# A nanobody against a SnoaL-like protein from Roseateles

## The starting design

The starting design is a nanobody that meets its target, a SnoaL-like protein from Roseateles, with all three binding loops (CDR1, CDR2 and CDR3). Every structure and outcome here is a computational prediction, judged at the interface rather than measured.

Target sequence: MMKPISQTDRHVEVVQRYLSRLEASDVEAITALFSPKAKIYSPFLGWMDPRPFFIKVREASGQSRIETLDILVSAHGGPRAIAYFIYHWQLKDGGDVHFNCVDVFDFDADGLIDCMTIMYDTHPVRAQVGSKYG

Starting nanobody: QVQLVESGGGSAQPGGSLRLSCAVSGSISNIIALGWFRQAPGKQRELVARIFSFFGPTNYADSVKGRFTISRDNGWNTVYLQSNSLKPEDSAVYYCNVLQLGAGGAGSDSYWGQGTQVTVSS

The two are predicted to dock like this:
Amino acid sequence: MMKPISQTDRHVEVVQRYLSRLEASDVEAITALFSPKAKIYSPFLGWMDPRPFFIKVREASGQSRIETLDILVSAHGGPRAIAYFIYHWQLKDGGDVHFNCVDVFDFDADGLIDCMTIMYDTHPVRAQVGSKYG
Amino acid sequence: QVQLVESGGGSAQPGGSLRLSCAVSGSISNIIALGWFRQAPGKQRELVARIFSFFGPTNYADSVKGRFTISRDNGWNTVYLQSNSLKPEDSAVYYCNVLQLGAGGAGSDSYWGQGTQVTVSS
């Protein structure tokens, strides 16, 4: 029996589509999930518009794969979700890189992403420690 | 449009350390990656370490893992290579490199500094 889709269920579905479209490197399809006024925060680049940001991702990566670890929602029921995943890049120069990502999504009233905050560990020691424990 | 000036090279004893710096000027909004390559006499230029701008993965050559650390300042105007536990085989000219998104968002362009010599005595 199909139940009406809740706002939280819609946010989870948007994050699932984001991860699928990110894996495909489909800049237009990814950008369609974002509101026209949306911004992305990257610790390195600062605030970016979605389309230029995802063009950079496509140009840096070759074939990629997304390993979803979890999708989390706000305990307060607010318009926020979190994607926790491993991003696997096959670099255009033949190397392989993978890294854990946490993206925080804030949604507008229409269910579009109006802010995505990227969180990652920039400390080289943490990358080494991850290999030690992984 | 991007200009790169390396500094911090010099001589070291085996087991010593050097800190290389690269001053980056120009538009950093189009940068895909920042890093260091090196070239010893008679050898091809090889990657040492680089940082990608958007998700932040670092990429190290196997020969320097655990000994070298790449980092940058908050303004992204300076990129550093902390080179510890130096060995004679680390002797090379070290080049700063920027990989930048090409005009109109198509392709990528690579920019190089003039290089700084690192010499580790035997």
């Amino acid at each position: 029996m199909m139940k009406p889709i809740s706002q939280t269920d819609r946010h989870v579905e948007v994050v699932q589509r984001y991860l699928s479209r990110l894996e495909a490197s489909d800049v237009e399809a990814i950008t369609a999930l974002f509101s026209p006024k949306a911004k992305i925060y990257s610790p390195f680049l600062g605030w970016m518009d979605p389309r230029p940001f995802f063009i950079k991702v496509r140009e840096a990566s070759g074939q990629s794969r997304i390993e979803t670890l979890d999708i989390l929602v706000s305990a307060h029921g607010g318009p926020r979700a979190i994607a926790y995943f491993i991003y696997h890049w096959q670099l255009k120069d033949g190397g392989d890189v993978h890294f854990n990502c946490v993206d925080v999504f804030d949604f507008d009233a229409d269910g579009l992403i109006d802010c995505m905050t990227i969180m990652y560990d920039t400390h080289p020691v943490r990358a080494q420690v991850g290999s030690k424990y992984g | 449009q991007v200009q790169l000036v390396e500094s911090g090279g010099g001589s070291a004893q085996p087991g010593g350390s050097l800190r290389l710096s690269c001053a980056v000027s120009g538009s950093i909004s189009n940068i895909i990656a920042l890093g260091w390559f090196r070239q010893a006499p008679g050898k091809q230029r090889e990657l040492v370490a680089r940082i990608f701008s958007f998700f932040g993965p670092t990429n190290y050559a196997d020969s320097v893992k655990g000994r070298f650390t790449i980092s940058r300042d908050n303004g992204w105007n300076t990129v550093y290579l902390q080179s510890n536990s130096l060995k004679p085989e680390d002797s090379a000219v070290y080049y700063c490199n920027v990989l930048q998104l090409g005009a109109g968002g198509a392709g990528s362009d690579s920019y190089w500094g003039q290089g700084t010599q690192v010499t580790v005595s035997s």

Numbering runs sequentially along each chain, without an antibody scheme. CDR2 sets the binder's Phe52, Phe54 and Phe55 against a hydrophobic pocket, lined by helix and strand residues including target Phe53, Val57, Trp89 and Phe99. CDR1 and CDR3 meet the helical stretch from target Ile55 to Ala60. In the framework, binder Arg72 and Trp76 rest on target Phe44.

## CDR3, CDR1 and the target helix

Round 1 makes Ser110→Gln in CDR3, where the serine has no steady target contact. The change is classed as affinity-enhancing in the prediction and is kept. The glutamine makes no steady contact either. Elsewhere, binder Phe52 gains target Ala60 and binder Ser53 loses a backbone hydrogen bond to target Ser42, so any benefit seems indirect.

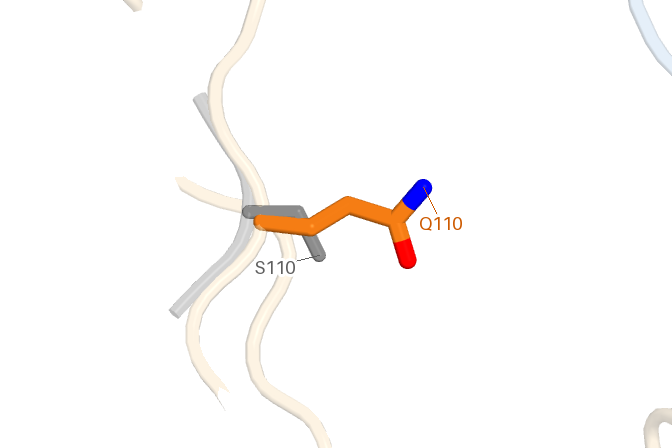
Ser110→Gln, with no target residue near enough to draw; close-ups show old side chains in gray, new ones in orange and target residues in blue. Dashes in these pictures mark polar contacts in a single prediction; the text follows the consensus of the predictions, so the two can differ.

Round 2 tries Leu101→Phe, replacing a CDR3 leucine that lies against target Ile55 and Glu59. With this change, the predicted verdict is severe impairment. No reliable pose emerges; a rigid ring may fit poorly against the helix.

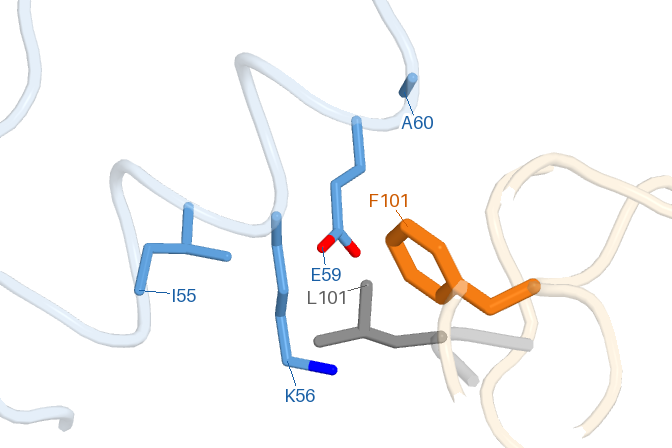
Leu101→Phe beside target Ile55, Lys56, Glu59 and Ala60.

Round 3 puts Leu101→Ser at the same helix contact. Computed scoring places it below the best design so far, again with an uncertain pose. Serine probably offers too little nonpolar surface, so leucine appears to suit this spot in both size and chemistry.

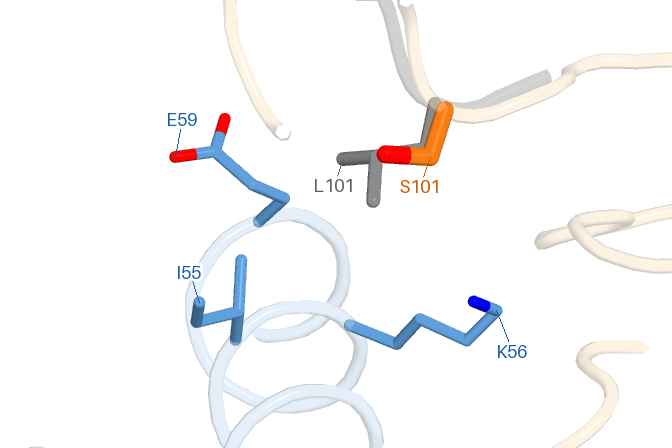
Leu101→Ser, laid onto the earlier pose, near target Ile55, Lys56 and Glu59.

Round 4 combines Ile32→His + Gly105→Leu. The CDR1 isoleucine contacts target Glu59 and Ala60, while the CDR3 glycine grazes target Ile55, Arg58 and Glu59. The pair is predicted to reduce affinity sharply, and its placement is unresolved. Lost hydrophobic contact or a crowded loop could each be responsible.

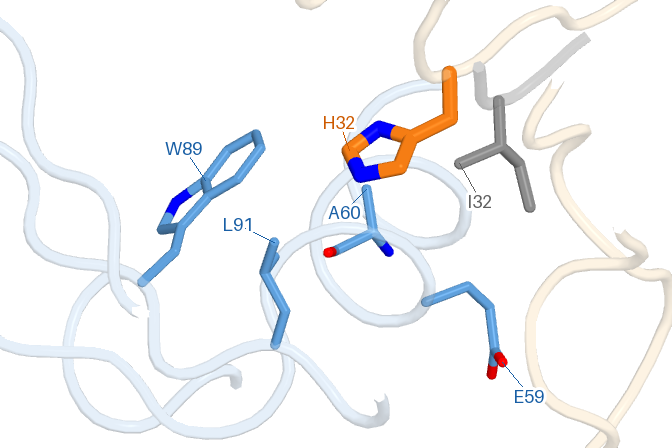
Ile32→His near target Glu59, Ala60, Trp89 and Leu91.

## CDR2 and the edge of CDR3

Round 5 makes Ser53→Tyr in CDR2, where the serine sits against target Leu45. Binding is expected to suffer badly. The model finds no dependable pose, perhaps because there is little room for a ring.

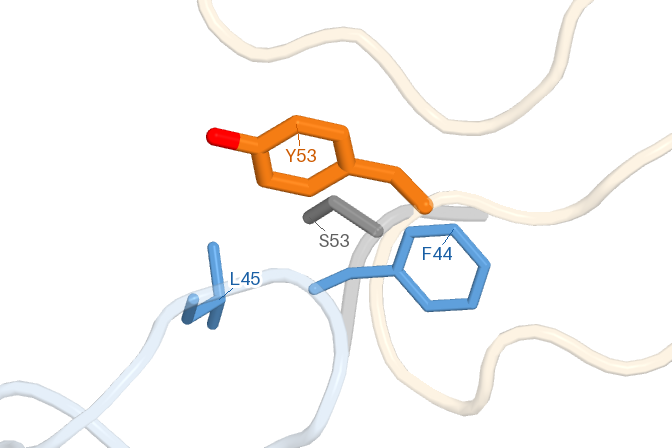
Ser53→Tyr beside target Phe44 and Leu45.

Round 6 tries Gly105→Ser, at the glycine that skims the target helix. It scores below the best design so far in the prediction, without a settled pose. Both replacements tried here add a side chain, so the loop may need glycine's flexibility or small size.

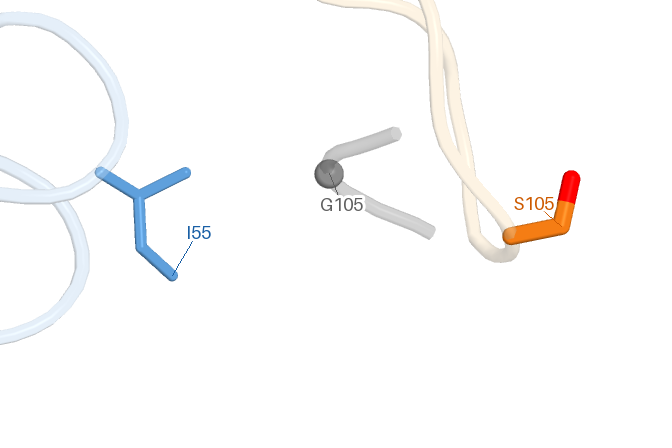
Gly105→Ser, laid onto the earlier pose, near target Ile55.

Round 7 pairs Phe55→Asn + Pro57→Asn. The phenylalanine touches target Phe53, Val57, Tyr87, Trp89, Phe99 and Ile118, and the proline covers target Trp89 and Phe99. The pair is classed as strongly affinity-reducing in the model, and no trustworthy pose remains. Small amides are probably poor substitutes on so hydrophobic a surface.

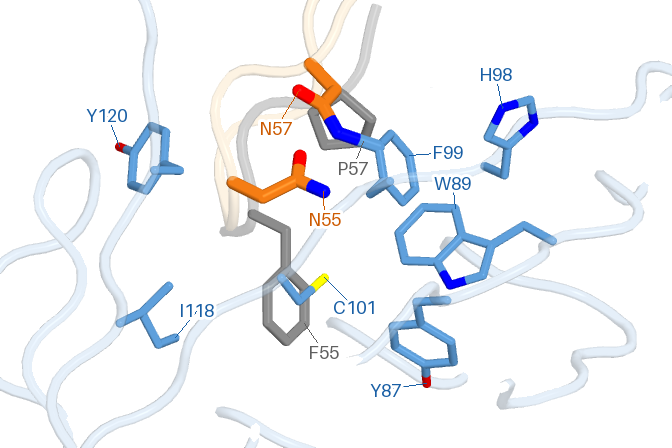
Phe55→Asn + Pro57→Asn among target Tyr87, Trp89, Phe99 and Ile118.

Round 8 combines Phe55→Tyr + Gly107→Glu, changing the same pocket ring and a CDR3 glycine that brushes target Glu59. The predicted verdict is improvement, and both changes carry forward. Tyr55 gives up target Val57 and Trp89 but reaches target Cys101 and Asp103, hydrogen-bonding to the aspartate. Glu107 has no steady contact. A hydroxyl finding a polar partner within the pocket is an attractive explanation, though the two changes are not separated.

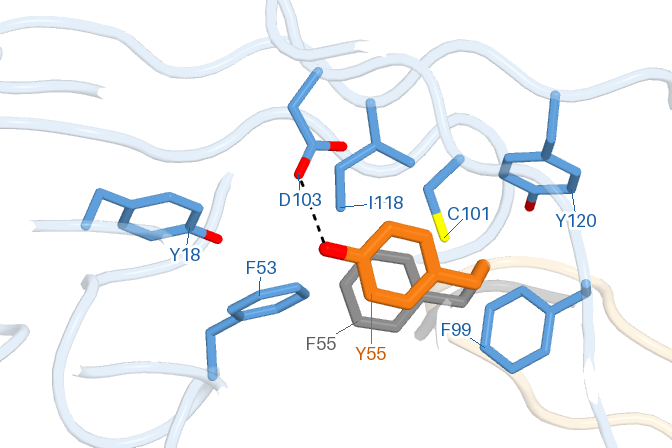
Phe55→Tyr among target Phe53, Phe99, Cys101, Asp103 and Ile118.

Round 9 makes Phe52→Tyr + Ser53→Asp. The phenylalanine contacts target Ala60, Trp89 and Leu91, and the serine target Leu45. Modelled binding falls below that of the best design so far. Asp53 keeps its contact and adds a salt bridge to target Lys56, but Tyr52 loses target Leu91. A backbone hydrogen bond to that lysine also moves from binder Ser29 to Ile31. The salt bridge may not repay the lost packing and the cost of stripping water from polar groups.

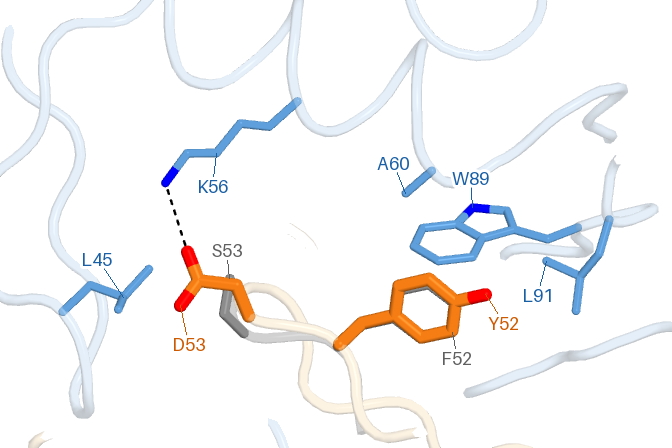
Phe52→Tyr + Ser53→Asp near target Leu45, Lys56, Ala60, Trp89 and Leu91.

Round 10 tries Tyr55→Phe + Pro57→Asp, altering the tyrosine bonded to target Asp103 and the proline on target Phe99. The pair is predicted to be heavily affinity-reducing, with no credible pose. Phenylalanine was accommodated at 55 earlier, so suspicion falls on putting a charge against the aromatic surface and losing proline's rigidity, although the missing hydroxyl may contribute.

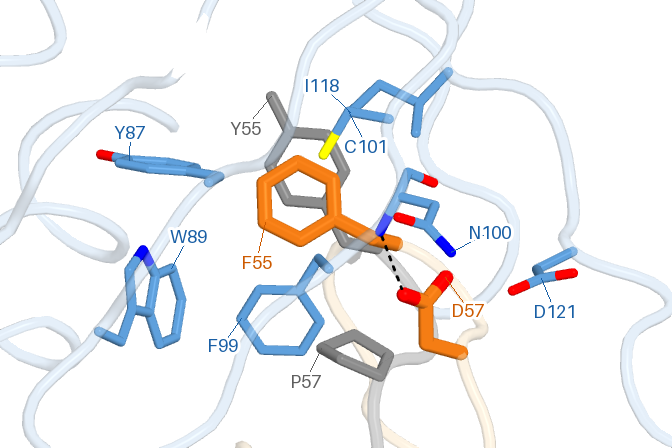
Tyr55→Phe + Pro57→Asp near target Tyr87, Trp89, Phe99 and Ile118.

## CDR1 and the pocket's surroundings

Round 11 combines Asn30→Trp + Phe52→Ile. The CDR1 asparagine only grazes target Lys56, while the phenylalanine spans target Ala60, Trp89 and Leu91. The computed verdict is major impairment, and the pose is undetermined. Isoleucine may not span that patch, or tryptophan may crowd CDR1.

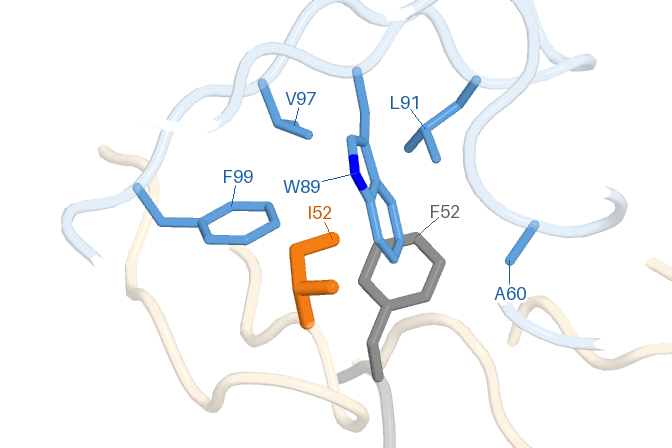
Phe52→Ile near target Ala60, Trp89 and Leu91.

Round 12 makes Phe54→Ser + Tyr55→Asn. Phe54 lies against target Phe53, Lys56, Val57, Ala60 and Trp89, and Tyr55 reaches in to target Asp103. The variant scores far below the best design so far in the prediction and cannot be placed reliably. Removing both rings likely empties the hydrophobic core of the interface.

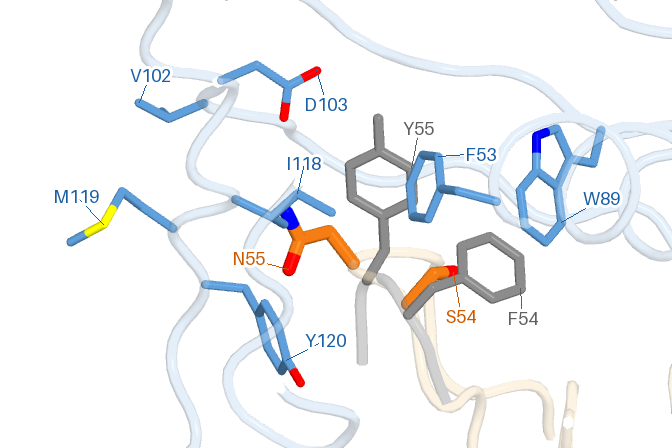
Phe54→Ser + Tyr55→Asn, laid onto the earlier pose, near target Phe53, Trp89, Asp103 and Ile118.

Round 13 tries Asn30→Gln, at the light contact with target Lys56. It is predicted to enhance affinity and is retained. Glutamine touches the lysine just as lightly, while binder Ser108 newly meets target Glu59. The local contacts do not explain the gain.

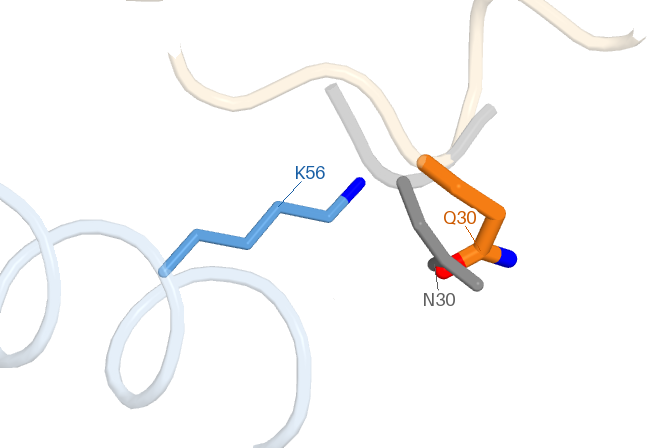
Asn30→Gln beside target Lys56.

Round 14 makes Gly56→Met in CDR2, where the glycine has only glancing contact with target Phe44, Tyr120 and Val125. Binding is expected to stay about the same, so glycine remains. Methionine reaches target Trp89 and Phe99, and the pose shifts. Binder Phe37 and Leu47 gain contacts around target Leu91 and Gly94, but binder Ser29 and Ile32 lose their holds on the helix, and binder Arg50 its salt bridge to target Asp93. Gains and losses appear to cancel.

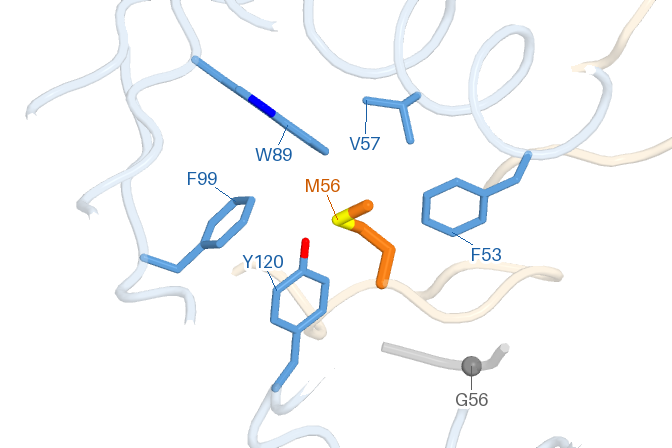
Gly56→Met, with the old binder laid onto the new pose, near target Phe53, Val57, Trp89 and Phe99.

Round 15 pairs Ile32→Lys + Leu101→His. Both old residues now touch target Lys56, with the isoleucine also on target Ala60 and the leucine on target Ile55. Computed scoring puts the pair far below the best design so far, with no clear pose. Both nonpolar contacts with the helix become polar, and the new lysine may be repelled by the target's.

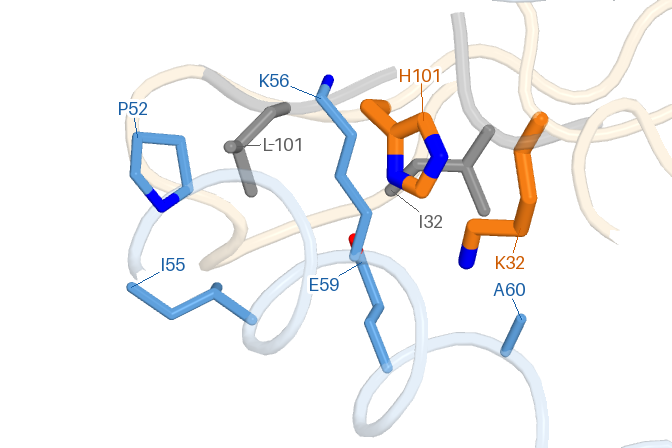
Ile32→Lys + Leu101→His near target Ile55, Lys56, Glu59 and Ala60.

## The tip of CDR2

Round 16 combines Phe54→Ile + Leu99→Ile. The phenylalanine sits between the target helix and target Trp89; the CDR3 leucine has no steady contact. The pair is classed as affinity-enhancing in the model, and both changes stay. Ile54 keeps target Phe53, Lys56, Val57 and Trp89 but not Ala60, and Ile99 stays clear of the target. Binder Ile32 loses target Lys56, and binder Arg72 loses backbone hydrogen bonds to target Val125 and Ala127. The contacts leave the gain unexplained, but position 54 evidently need not be aromatic.

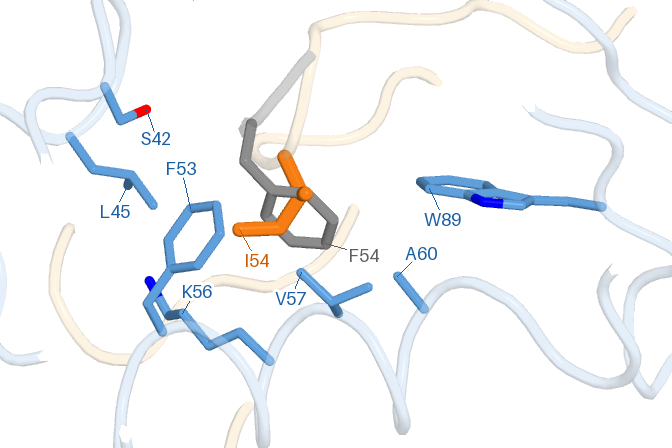
Phe54→Ile among target Phe53, Lys56, Val57, Ala60 and Trp89.

Round 17 tries Tyr55→Ala, trimming the ring that contacts target Tyr87, Phe99, Cys101, Asp103 and Ile118. The predicted verdict is impairment. Alanine touches only target Phe99 and Tyr120, and the hydrogen bond to the aspartate is gone. Binder Ser29 also releases target Lys56, and binder Pro57 releases target Trp89. This single change supports the need for a large side chain here.

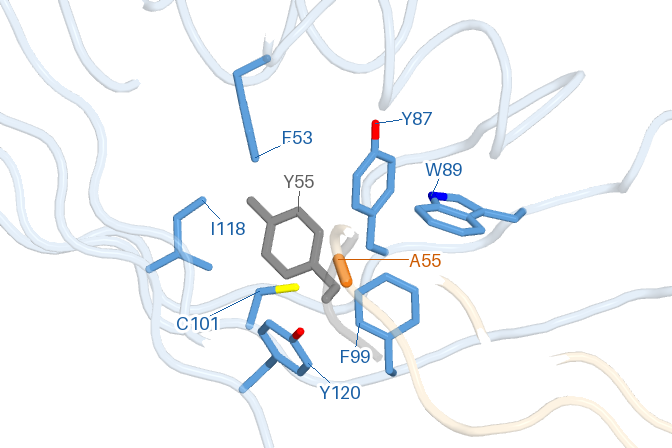
Tyr55→Ala among target Tyr87, Trp89, Phe99, Cys101 and Ile118.

Round 18 makes Ile54→Ser + Tyr55→Asn, replacing the isoleucine between the target helix and target Trp89, and the tyrosine bonded to target Asp103. Modelled binding drops far below that of the best design so far, and no convincing pose is found. As in round 12, small polar groups probably cannot fill the pocket.

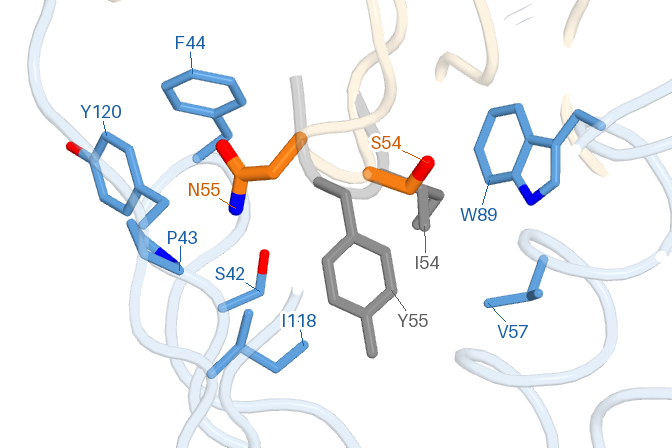
Ile54→Ser + Tyr55→Asn, laid onto the earlier pose, near target Val57, Trp89 and Ile118.

## The whole interface

The best design overall comes from round 16 and carries Asn30→Gln + Phe54→Ile + Phe55→Tyr + Leu99→Ile + Gly107→Glu + Ser110→Gln. It is predicted to bind far better than the start, with moderate confidence in its interface.

Final nanobody: QVQLVESGGGSAQPGGSLRLSCAVSGSISQIIALGWFRQAPGKQRELVARIFSIYGPTNYADSVKGRFTISRDNGWNTVYLQSNSLKPEDSAVYYCNVIQLGAGGAESDQYWGQGTQVTVSS

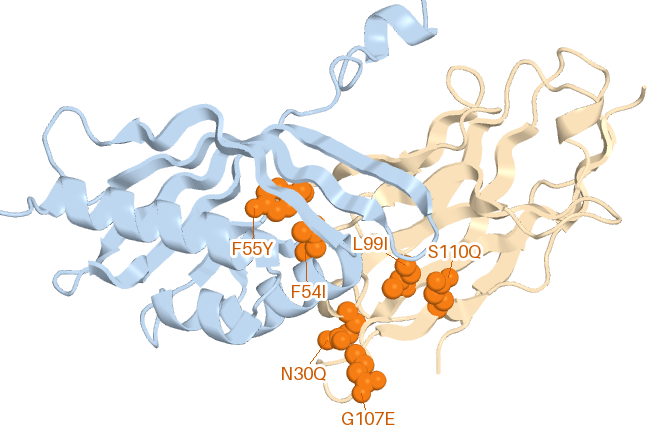
The final complex, with the target pale blue, the binder pale orange and the changed side chains as orange spheres.

The predictions favor a hydrophobic CDR2 in the target's pocket. Binder position 55 wants a large aromatic, preferably a tyrosine reaching target Asp103, and position 54 a substantial nonpolar side chain such as isoleucine. Binder Phe52 and Pro57 seem worth keeping against target Trp89, though they were changed only in pairs.

Along the target helix, the predictions favor binder Leu101, Gly105 and, less certainly, Ile32. Binder Ser29 and Ile31 add backbone hydrogen bonds to target Lys56, and binder Arg50 pairs with target Asp93. Glutamine is favored at binder positions 30 and 110, for reasons that remain unclear.

The models argue against small polar residues at binder 54 and 55 together, a charge at 57, and aromatic rings at 53 or 101. They also suggest that a new contact is worth little when it costs existing ones.